The starting nanobody covered a surface of the Bacillaceae target, annotated as preprotein translocase subunit SecA, made up mostly of strands and the loops next to them. The effect of each substitution was inferred from how a structure prediction model rated the interface, so structures and outcomes were computed, not measured.

Target sequence: MYLVHFFENKIELLNQLLGSVPAVGEMITVKGRKGKVTDVNQIDDKHVHVQITVEKVVVKNKLTAADLAKKKKR

Starting nanobody: QVQLQESGGGLVEAGGSLRLSCLGSGLDSNLEPMGWFRQAPGKEREFVASIDESGDNANYADSVKGRFTISRDNAKNTVYLQMSSLKPEDTAVYYCAGVDGYDNFVWGQGTQVTVSS

Computed backbone of the complex, before any changes:
């Protein structure tokens, strides 16, 4: 059981309870978009920070200003 | 001082359905992710399902995928687990869990689900 915080760069996209720690290179879906796990930083035995790179789309500005403004402090 | 309280457990025949509820109460009871875990006799507690704060991102253990659905109603501070096509191997104590805004884990006391063949 782990609390996993998912980030793209410095922006937390969401956090989630998971039964296992995500692996680098794993493909995951976050907020309807596919992303690749690029870094896993296990903070302690229950807390994990995961960096993802969301798959690029041809249409720019896929992320809205509202998404960027909704930072959560942990 | 967040408290989680499960309900809806009981005895059900194989192939049946059951809905578990988890109510959050107390000071600062706005939990971000929430989830369900279970523990069968003689086994370790295992992950069943989880849902993020928005209610839009759910994850399931392979063993329950397609049979169980997690959902939440943030206005009622409640998380649900709809269990369908129940099997005897789903027999366990089911625990609700959540995480507060300070990354602290909160657990309920559990509700028994027993599936008879």
């Amino acid at each position: 059981m782990y609390l996993v915080h998912f980030f793209e760069n410095k922006i937390e996209l969401l956090n989630q309870l998971l039964g296992s720690v995500p692996a680098v290179g794993e493909m995951i879906t976050v907020k309807g978009r596919k992303g690749k796990v690029t870094d896993v930083n296990q903070i302690d035995d229950k807390h994990v920070h995961v960096q993802i790179t969301v798959e690029k789309v041809v249409v720019k500005n896929k992320l809205t200003a509202a998404d960027l403004a909704k930072k959560k402090k942990r | 001082q967040v408290q989680l309280q499960e309900s809806g457990g009981g005895l059900v025949e194989a192939g049946g359905s059951l809905r578990l509820s988890c109510l959050g109460s107390g000071l600062d009871s706005n939990l971000e992710p929430m989830g369900w875990f279970r523990q069968a006799p003689g086994k370790e507690r295992e992950f069943v399902a989880s849902i993020d704060e928005s209610g839009d991102n759910a994850n399931y253990a392979d063993s329950v995928k397609g049979r169980f659905t997690i959902s939440r109603d943030n206005a009622k501070n409640t998380v649900y687990l709809q269990m369908s096509s129940l099997k005897p191997e789903d027999t366990a104590v089911y625990y609700c869990a959540g995480v507060d805004g300070y990354d602290n884990f909160v657990w309920g006391q559990g509700t028994q689900v027993t599936v008879s063949s």

Residues were numbered sequentially along each chain, not by an antibody scheme. The binder's three CDR loops lay around the target strand from Leu14 to Leu18, with CDR3 also reaching target Leu3 and His47, while framework aromatics met target Met1, Leu18 and Gly19. Every substitution was made in the binder, and each design was compared with the baseline, the best design up to that point.

The first design changed CDR1 Gly35, which only grazed target Leu17, to Ile. It scored far below the baseline and yielded no reliable binding pose. A branched side chain may not have fitted where glycine had left space.

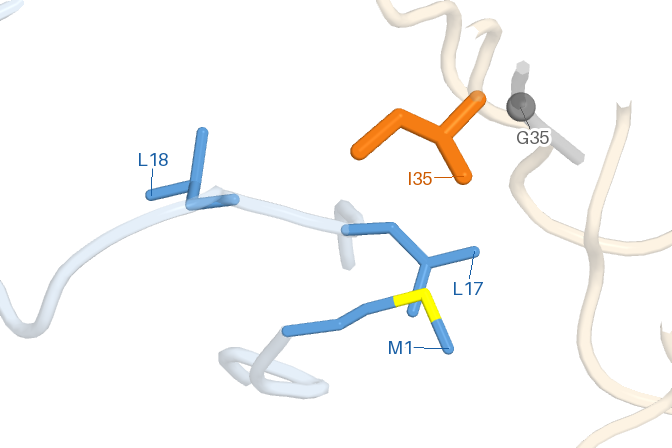
Gly35 to Ile near target Met1, Leu17 and Leu18, with the old side chain in gray, the new one in orange and target residues in blue. Only one of the repeated predictions is pictured each time, with dashes for its possible hydrogen bonds; the text counts only contacts that most of the models share.

The next design combined Ser50 to Arg, Ile51 to Val and Asp103 to Gln. In CDR2, Ser50 had hydrogen-bonded to target Gln16 and the Leu17 backbone, and the Ile51 backbone to Gln16. CDR3 Asp103 had contacted target Leu3, His5 and His47. The calculation strongly disfavored the combination, and the complex could not be modelled with confidence. Arginine may have crowded the strand, though no substitution could be singled out.

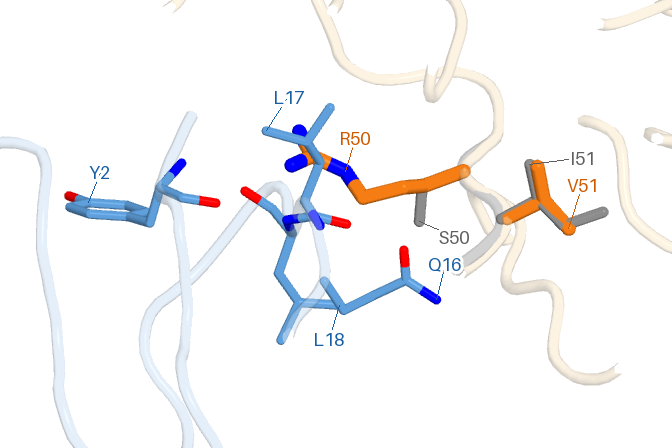
Ser50 to Arg and Ile51 to Val, laid onto the earlier pose, with target Tyr2, Gln16, Leu17 and Leu18.

Glu32 to Trp and Met34 to Ser in CDR1 were paired with Phe105 to Trp in CDR3. Glu32 had hydrogen-bonded to target Asn15, Met34 had brushed Gln16 and Leu17, and Phe105 had rested against Leu3, Leu17, Lys46 and His47. This design was computed to be highly unfavorable. With no dependable pose, added bulk could not be distinguished from lost internal packing as the cause.

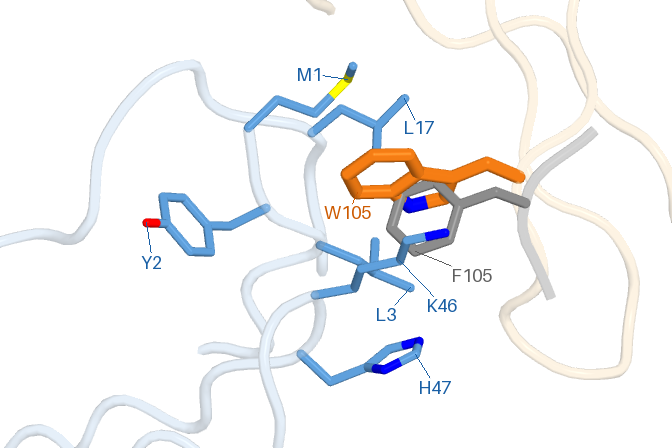
Phe105 to Trp beside target Met1, Leu3, Leu17, Lys46 and His47.

Another design carried Glu32 to Gln, Pro33 to Ile and Glu53 to Trp. Next to Glu32 and its bond to target Asn15, Pro33 had lain along Asn15, Gln16 and Leu17, whereas CDR2 Glu53 had no consistent contact. The result fell far below the baseline, with an uncertain pose. Losing the rigid proline was one plausible cause.

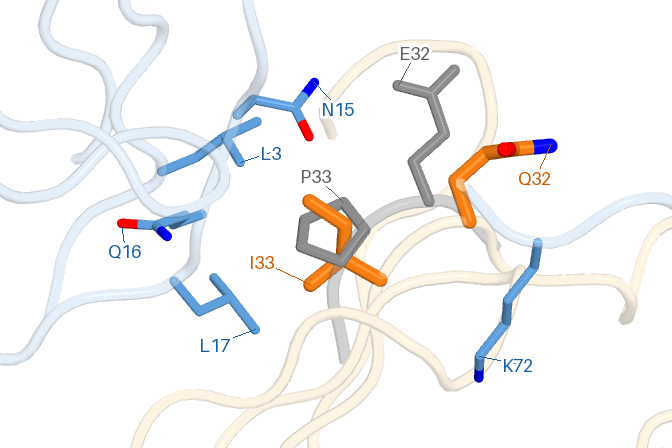
Pro33 to Ile and Glu32 to Gln near target Leu3, Asn15, Gln16 and Leu17.

CDR2 Asn59, which sat against target Leu18, was changed to Val. The calculation favored this substitution, and it entered the baseline. Val59 touched both Leu18 and Gln16, and a nonpolar side chain probably suited the leucine better than an amide had.

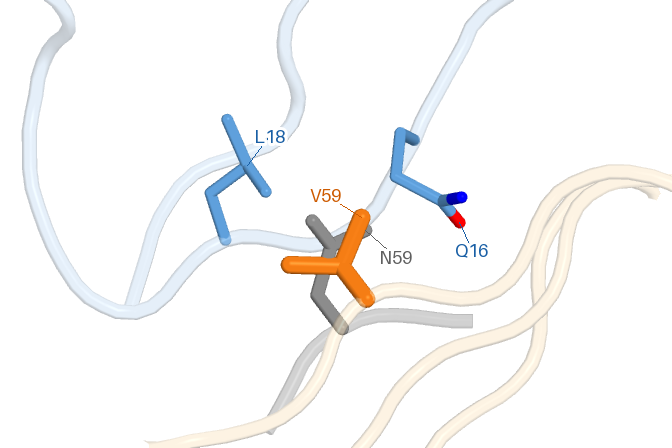
Asn59 to Val with target Gln16 and Leu18.

Gly98 to Glu altered a CDR3 residue in marginal contact with target Leu17. It scored below the baseline. Glu98 made no closer contact, while binder Pro33 lost Leu17 and Glu32 lost its bond to Asn15. The larger, charged side chain may have displaced CDR1.

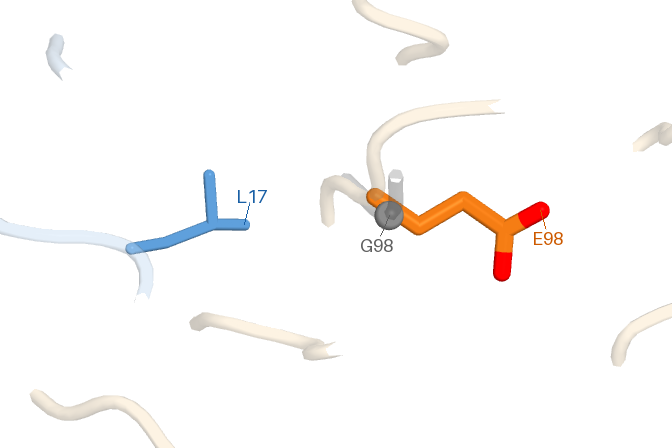
Gly98 to Glu beside target Leu17.

Ile51, whose backbone bonded to target Gln16, was replaced with Tyr. This was computed to be unfavorable. That bond disappeared, as did the Glu32 bond to Asn15 and the Pro33 contact with Leu17, although binder Ser50 and Asp52 gained contacts along the strand. The ring probably shifted the neighboring loops.

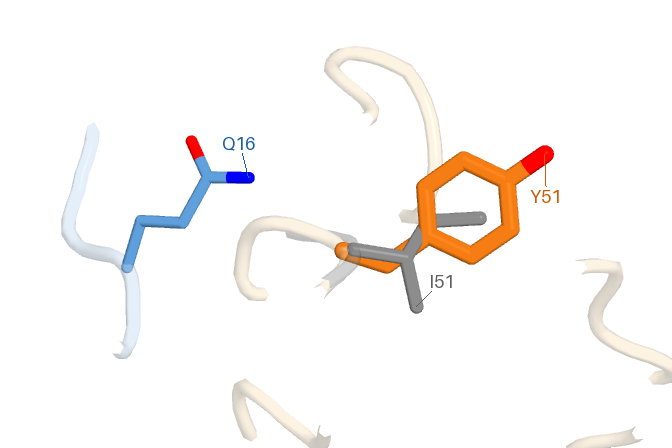
Ile51 to Tyr near target Gln16.

Ser50 to Lys was then combined with Asp100 to Tyr and Phe105 to Lys. Ser50 had bonded to the target strand, CDR3 Asp100 had lacked a stable contact, and Phe105 had covered target Met1, Leu3, Leu17, Lys46 and His47. The set was heavily disfavored, and no trustworthy pose emerged. Either lysine could have put a charge against the target's leucines.

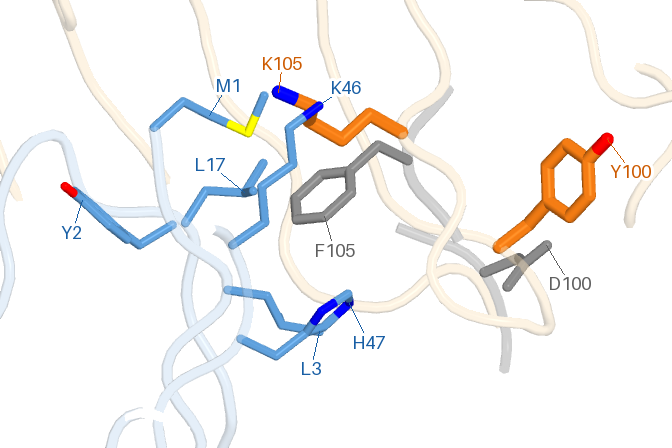
Phe105 to Lys and Asp100 to Tyr, laid onto the earlier pose, with target Met1, Leu3, Leu17, Lys46 and His47.

Gly35 to Leu, Ser50 to Ile and Gly98 to Pro replaced small residues that all bordered target Leu17, the glycines only lightly. The design scored far below the baseline and could not be placed reliably. Crowding around Leu17 was a likely reason, along with removal of the serine hydroxyl.

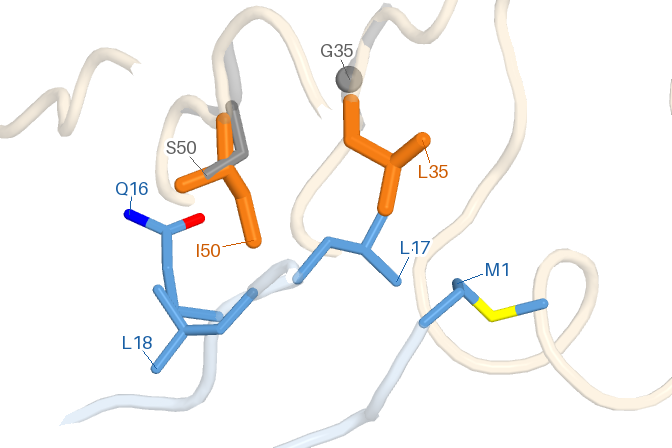
Ser50 to Ile and Gly35 to Leu, laid onto the earlier pose, with target Met1, Gln16, Leu17 and Leu18.

Within CDR2, Asp52 to Glu, Asn57 to Glu and Val59 to Leu were made together. Asp52 and Asn57 had formed backbone hydrogen bonds with target Gln16, Asn57 had also reached Leu14 and the Lys31 backbone, and Val59 had touched Gln16 and Leu18. The calculation disfavored this design. Glu57 added contacts with Val30 and Gly32, and Leu59 kept the valine's partners, but binder Asp103 lost Leu3 and His5. The longer side chains may have tilted the binder, or a charge may have suited the Leu14 and Val30 surface poorly.

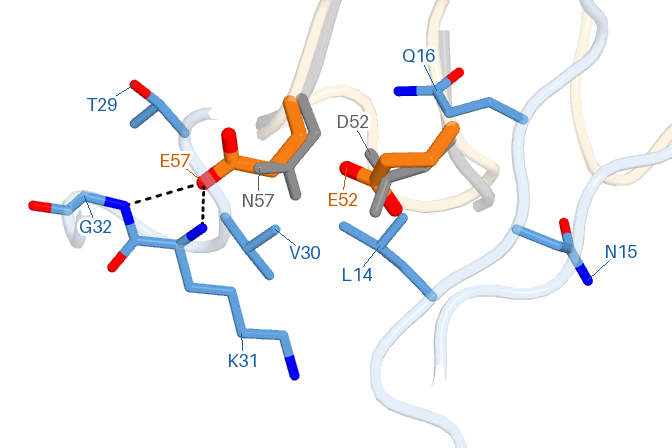
Asn57 to Glu and Asp52 to Glu with target Leu14, Gln16, Val30, Lys31 and Gly32.

Phe105 to Pro removed the ring that lay over target Met1, Leu3, Leu17, Lys46 and His47. The design scored about level with the baseline and was not carried forward. Proline kept all these partners except His47, and binder Phe37 and Ala97 gained contacts as Glu32 and Asp103 lost some. An aromatic ring thus appeared dispensable here.

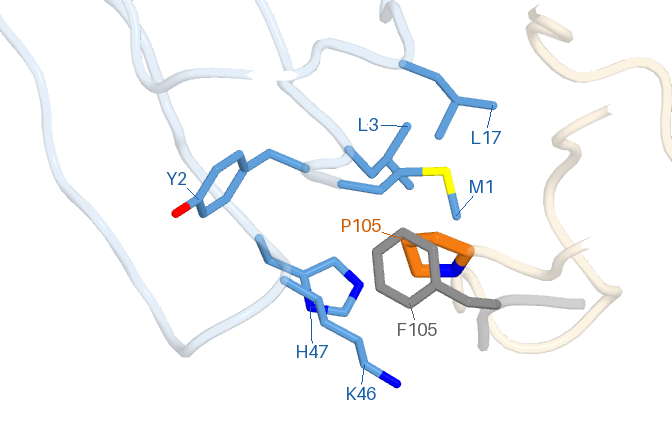
Phe105 to Pro with target Met1, Leu3, Leu17, Lys46 and His47.

CDR1 Ser29, which had no regular contact with the target, was changed to Ala. The calculation was essentially indifferent, and the baseline stood. Alanine likewise stayed clear of the interface.

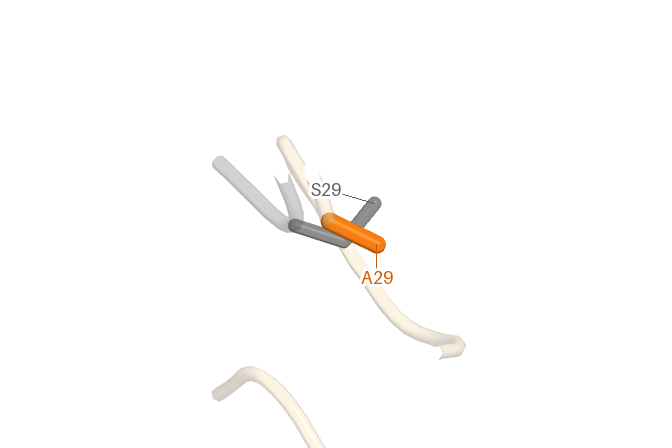
Ser29 to Ala, with no target residue close enough to be drawn.

Asp52 to Asn neutralized a residue whose backbone bonded to target Gln16. It scored above the baseline and was retained. Asn52 only skimmed Leu14, Asn15, Gln16 and Lys31, but binder Asp56 gained a salt bridge to Lys31. A backbone bond to Gln16 passed from Ile51 to Ser50, and Asp103 lost bonds to His5 and His47. Removing a charge close to the strand may have let CDR2 settle more comfortably.

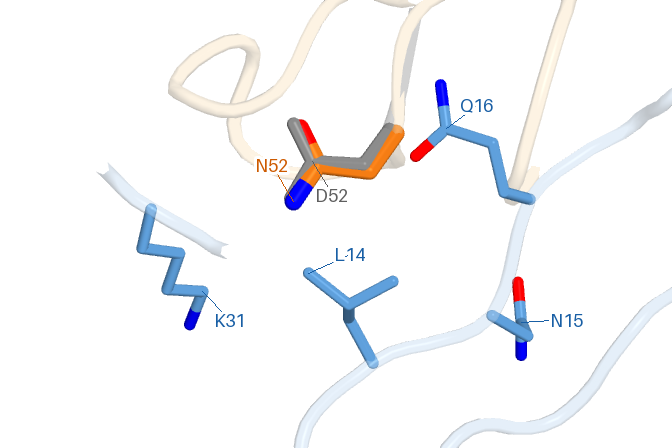
Asp52 to Asn near target Leu14, Asn15, Gln16 and Lys31.

The following design introduced Asn57 to Met, Ala58 to Thr and Gly101 to Arg. Asn57 had touched target Leu14 and bonded to Gln16 and the Lys31 backbone, Ala58 had grazed Gln16, and CDR3 Gly101 had made no lasting contact. The combination was computed to be favorable and became the baseline. Met57 kept the backbone bond to Gln16 and nestled against Phe6, Leu14 and Val30, while Thr58 and Arg101 added no contacts and the Asp56 salt bridge was lost. Filling this hydrophobic patch was a plausible source of the gain, although the substitutions were not separated.

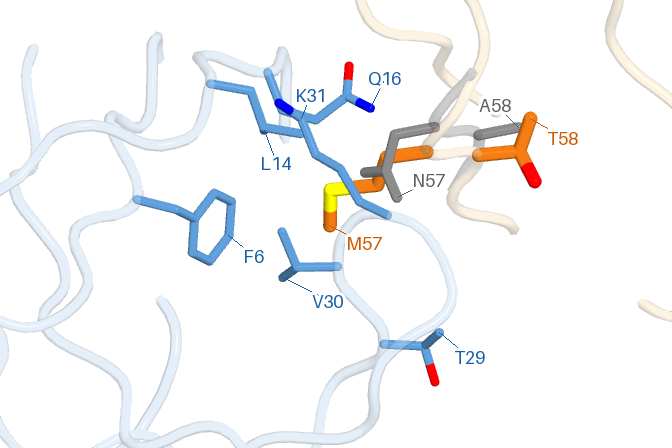
Asn57 to Met and Ala58 to Thr with target Phe6, Leu14, Gln16, Val30 and Lys31.

Met34, at the fringe of target Gln16 and Leu17, was changed to Gln. The calculation strongly disfavored it. Gln34 pressed against Leu17, but Glu32 lost its bond to Asn15, and Pro33 lost Leu3 and Asn15. Position 34 usually points into the nanobody core, so a polar residue may have unsettled CDR1.

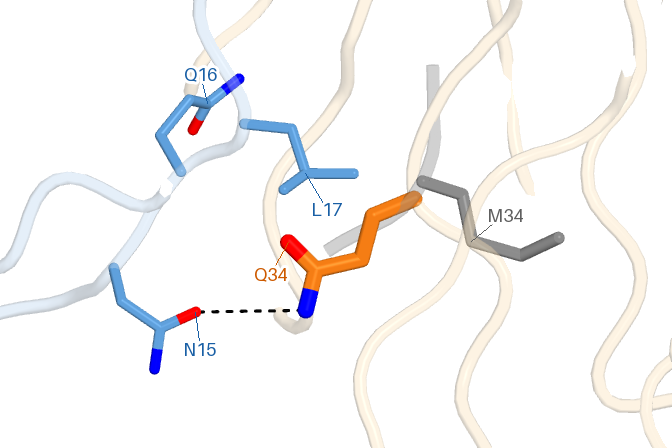
Met34 to Gln near target Asn15, Gln16 and Leu17.

Met57 to Ile exchanged the side chain lying against target Phe6, Leu14 and Val30. This design scored far below the baseline. Ile57 touched Leu14 and Lys31 but no longer reached Phe6 or Val30, and Ser50 and Ile51 lost bonds to Gln16. Hydrophobicity alone seemed insufficient, and methionine's reach and flexibility probably mattered.

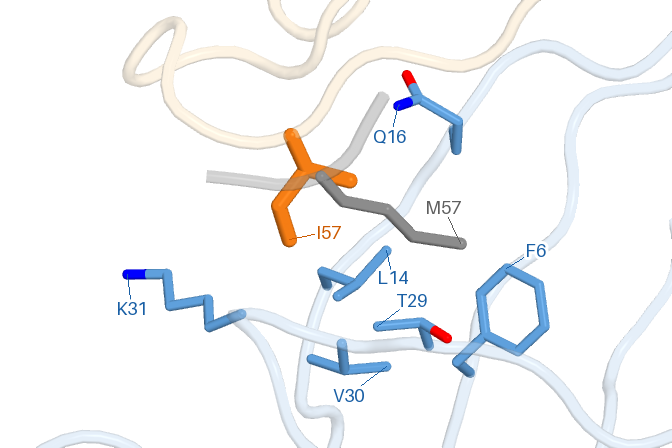
Met57 to Ile with target Phe6, Leu14, Gln16, Val30 and Lys31.

Pro33 to Val, Ser50 to Asp and Val59 to Pro were tested together. Pro33 had spanned target Leu3 and Asn15 to Leu17, Ser50 had bonded to Gln16 and Leu17, and Val59 had contacted Leu18. The outcome was computed to be highly unfavorable, and the pose was unresolved. A buried carboxylate or an altered backbone at either proline site could have been responsible.

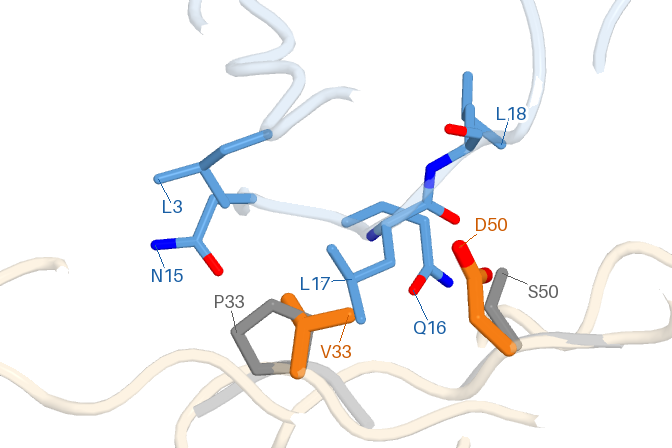
Pro33 to Val and Ser50 to Asp, laid onto the earlier pose, with target Leu3, Asn15, Gln16, Leu17 and Leu18.

The best design overall carried Asp52 to Asn, Asn57 to Met, Ala58 to Thr, Asn59 to Val and Gly101 to Arg. It scored far above the starting nanobody, and its interface was predicted with confidence.

Final sequence: QVQLQESGGGLVEAGGSLRLSCLGSGLDSNLEPMGWFRQAPGKEREFVASINESGDMTVYADSVKGRFTISRDNAKNTVYLQMSSLKPEDTAVYYCAGVDRYDNFVWGQGTQVTVSS

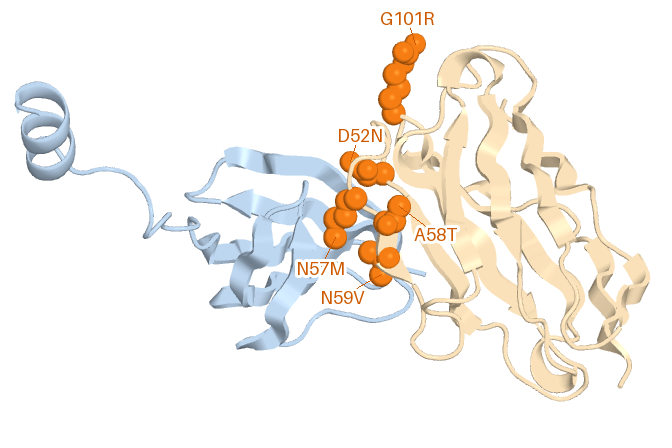
The final complex, with the target in pale blue, the binder in pale orange and side chains that differ from the start as orange spheres.

The predictions favored a binder that held the target's Leu14 to Leu18 strand through Glu32, Pro33, Ser50 and the backbones of residues 51 and 57, with hydrophobic contacts on either side. The preferred side chains were a long, flexible methionine at 57 for target Phe6, Leu14 and Val30, a compact valine at 59 for target Leu18, and a neutral amide at 52. Binder Phe37, Phe47, Val99, Phe105 and Trp107 covered target Met1, Leu3 and Leu17 to Gly19, with proline tolerated at 105, while Asp103 bonded to target His47. The calculation disfavored larger residues in place of Gly35 and Gly98, a polar residue at 34, tyrosine at 51 and isoleucine at 57. Every design that replaced Pro33 or Ser50 also scored far lower, but because each carried other substitutions, the case for keeping those two was less direct.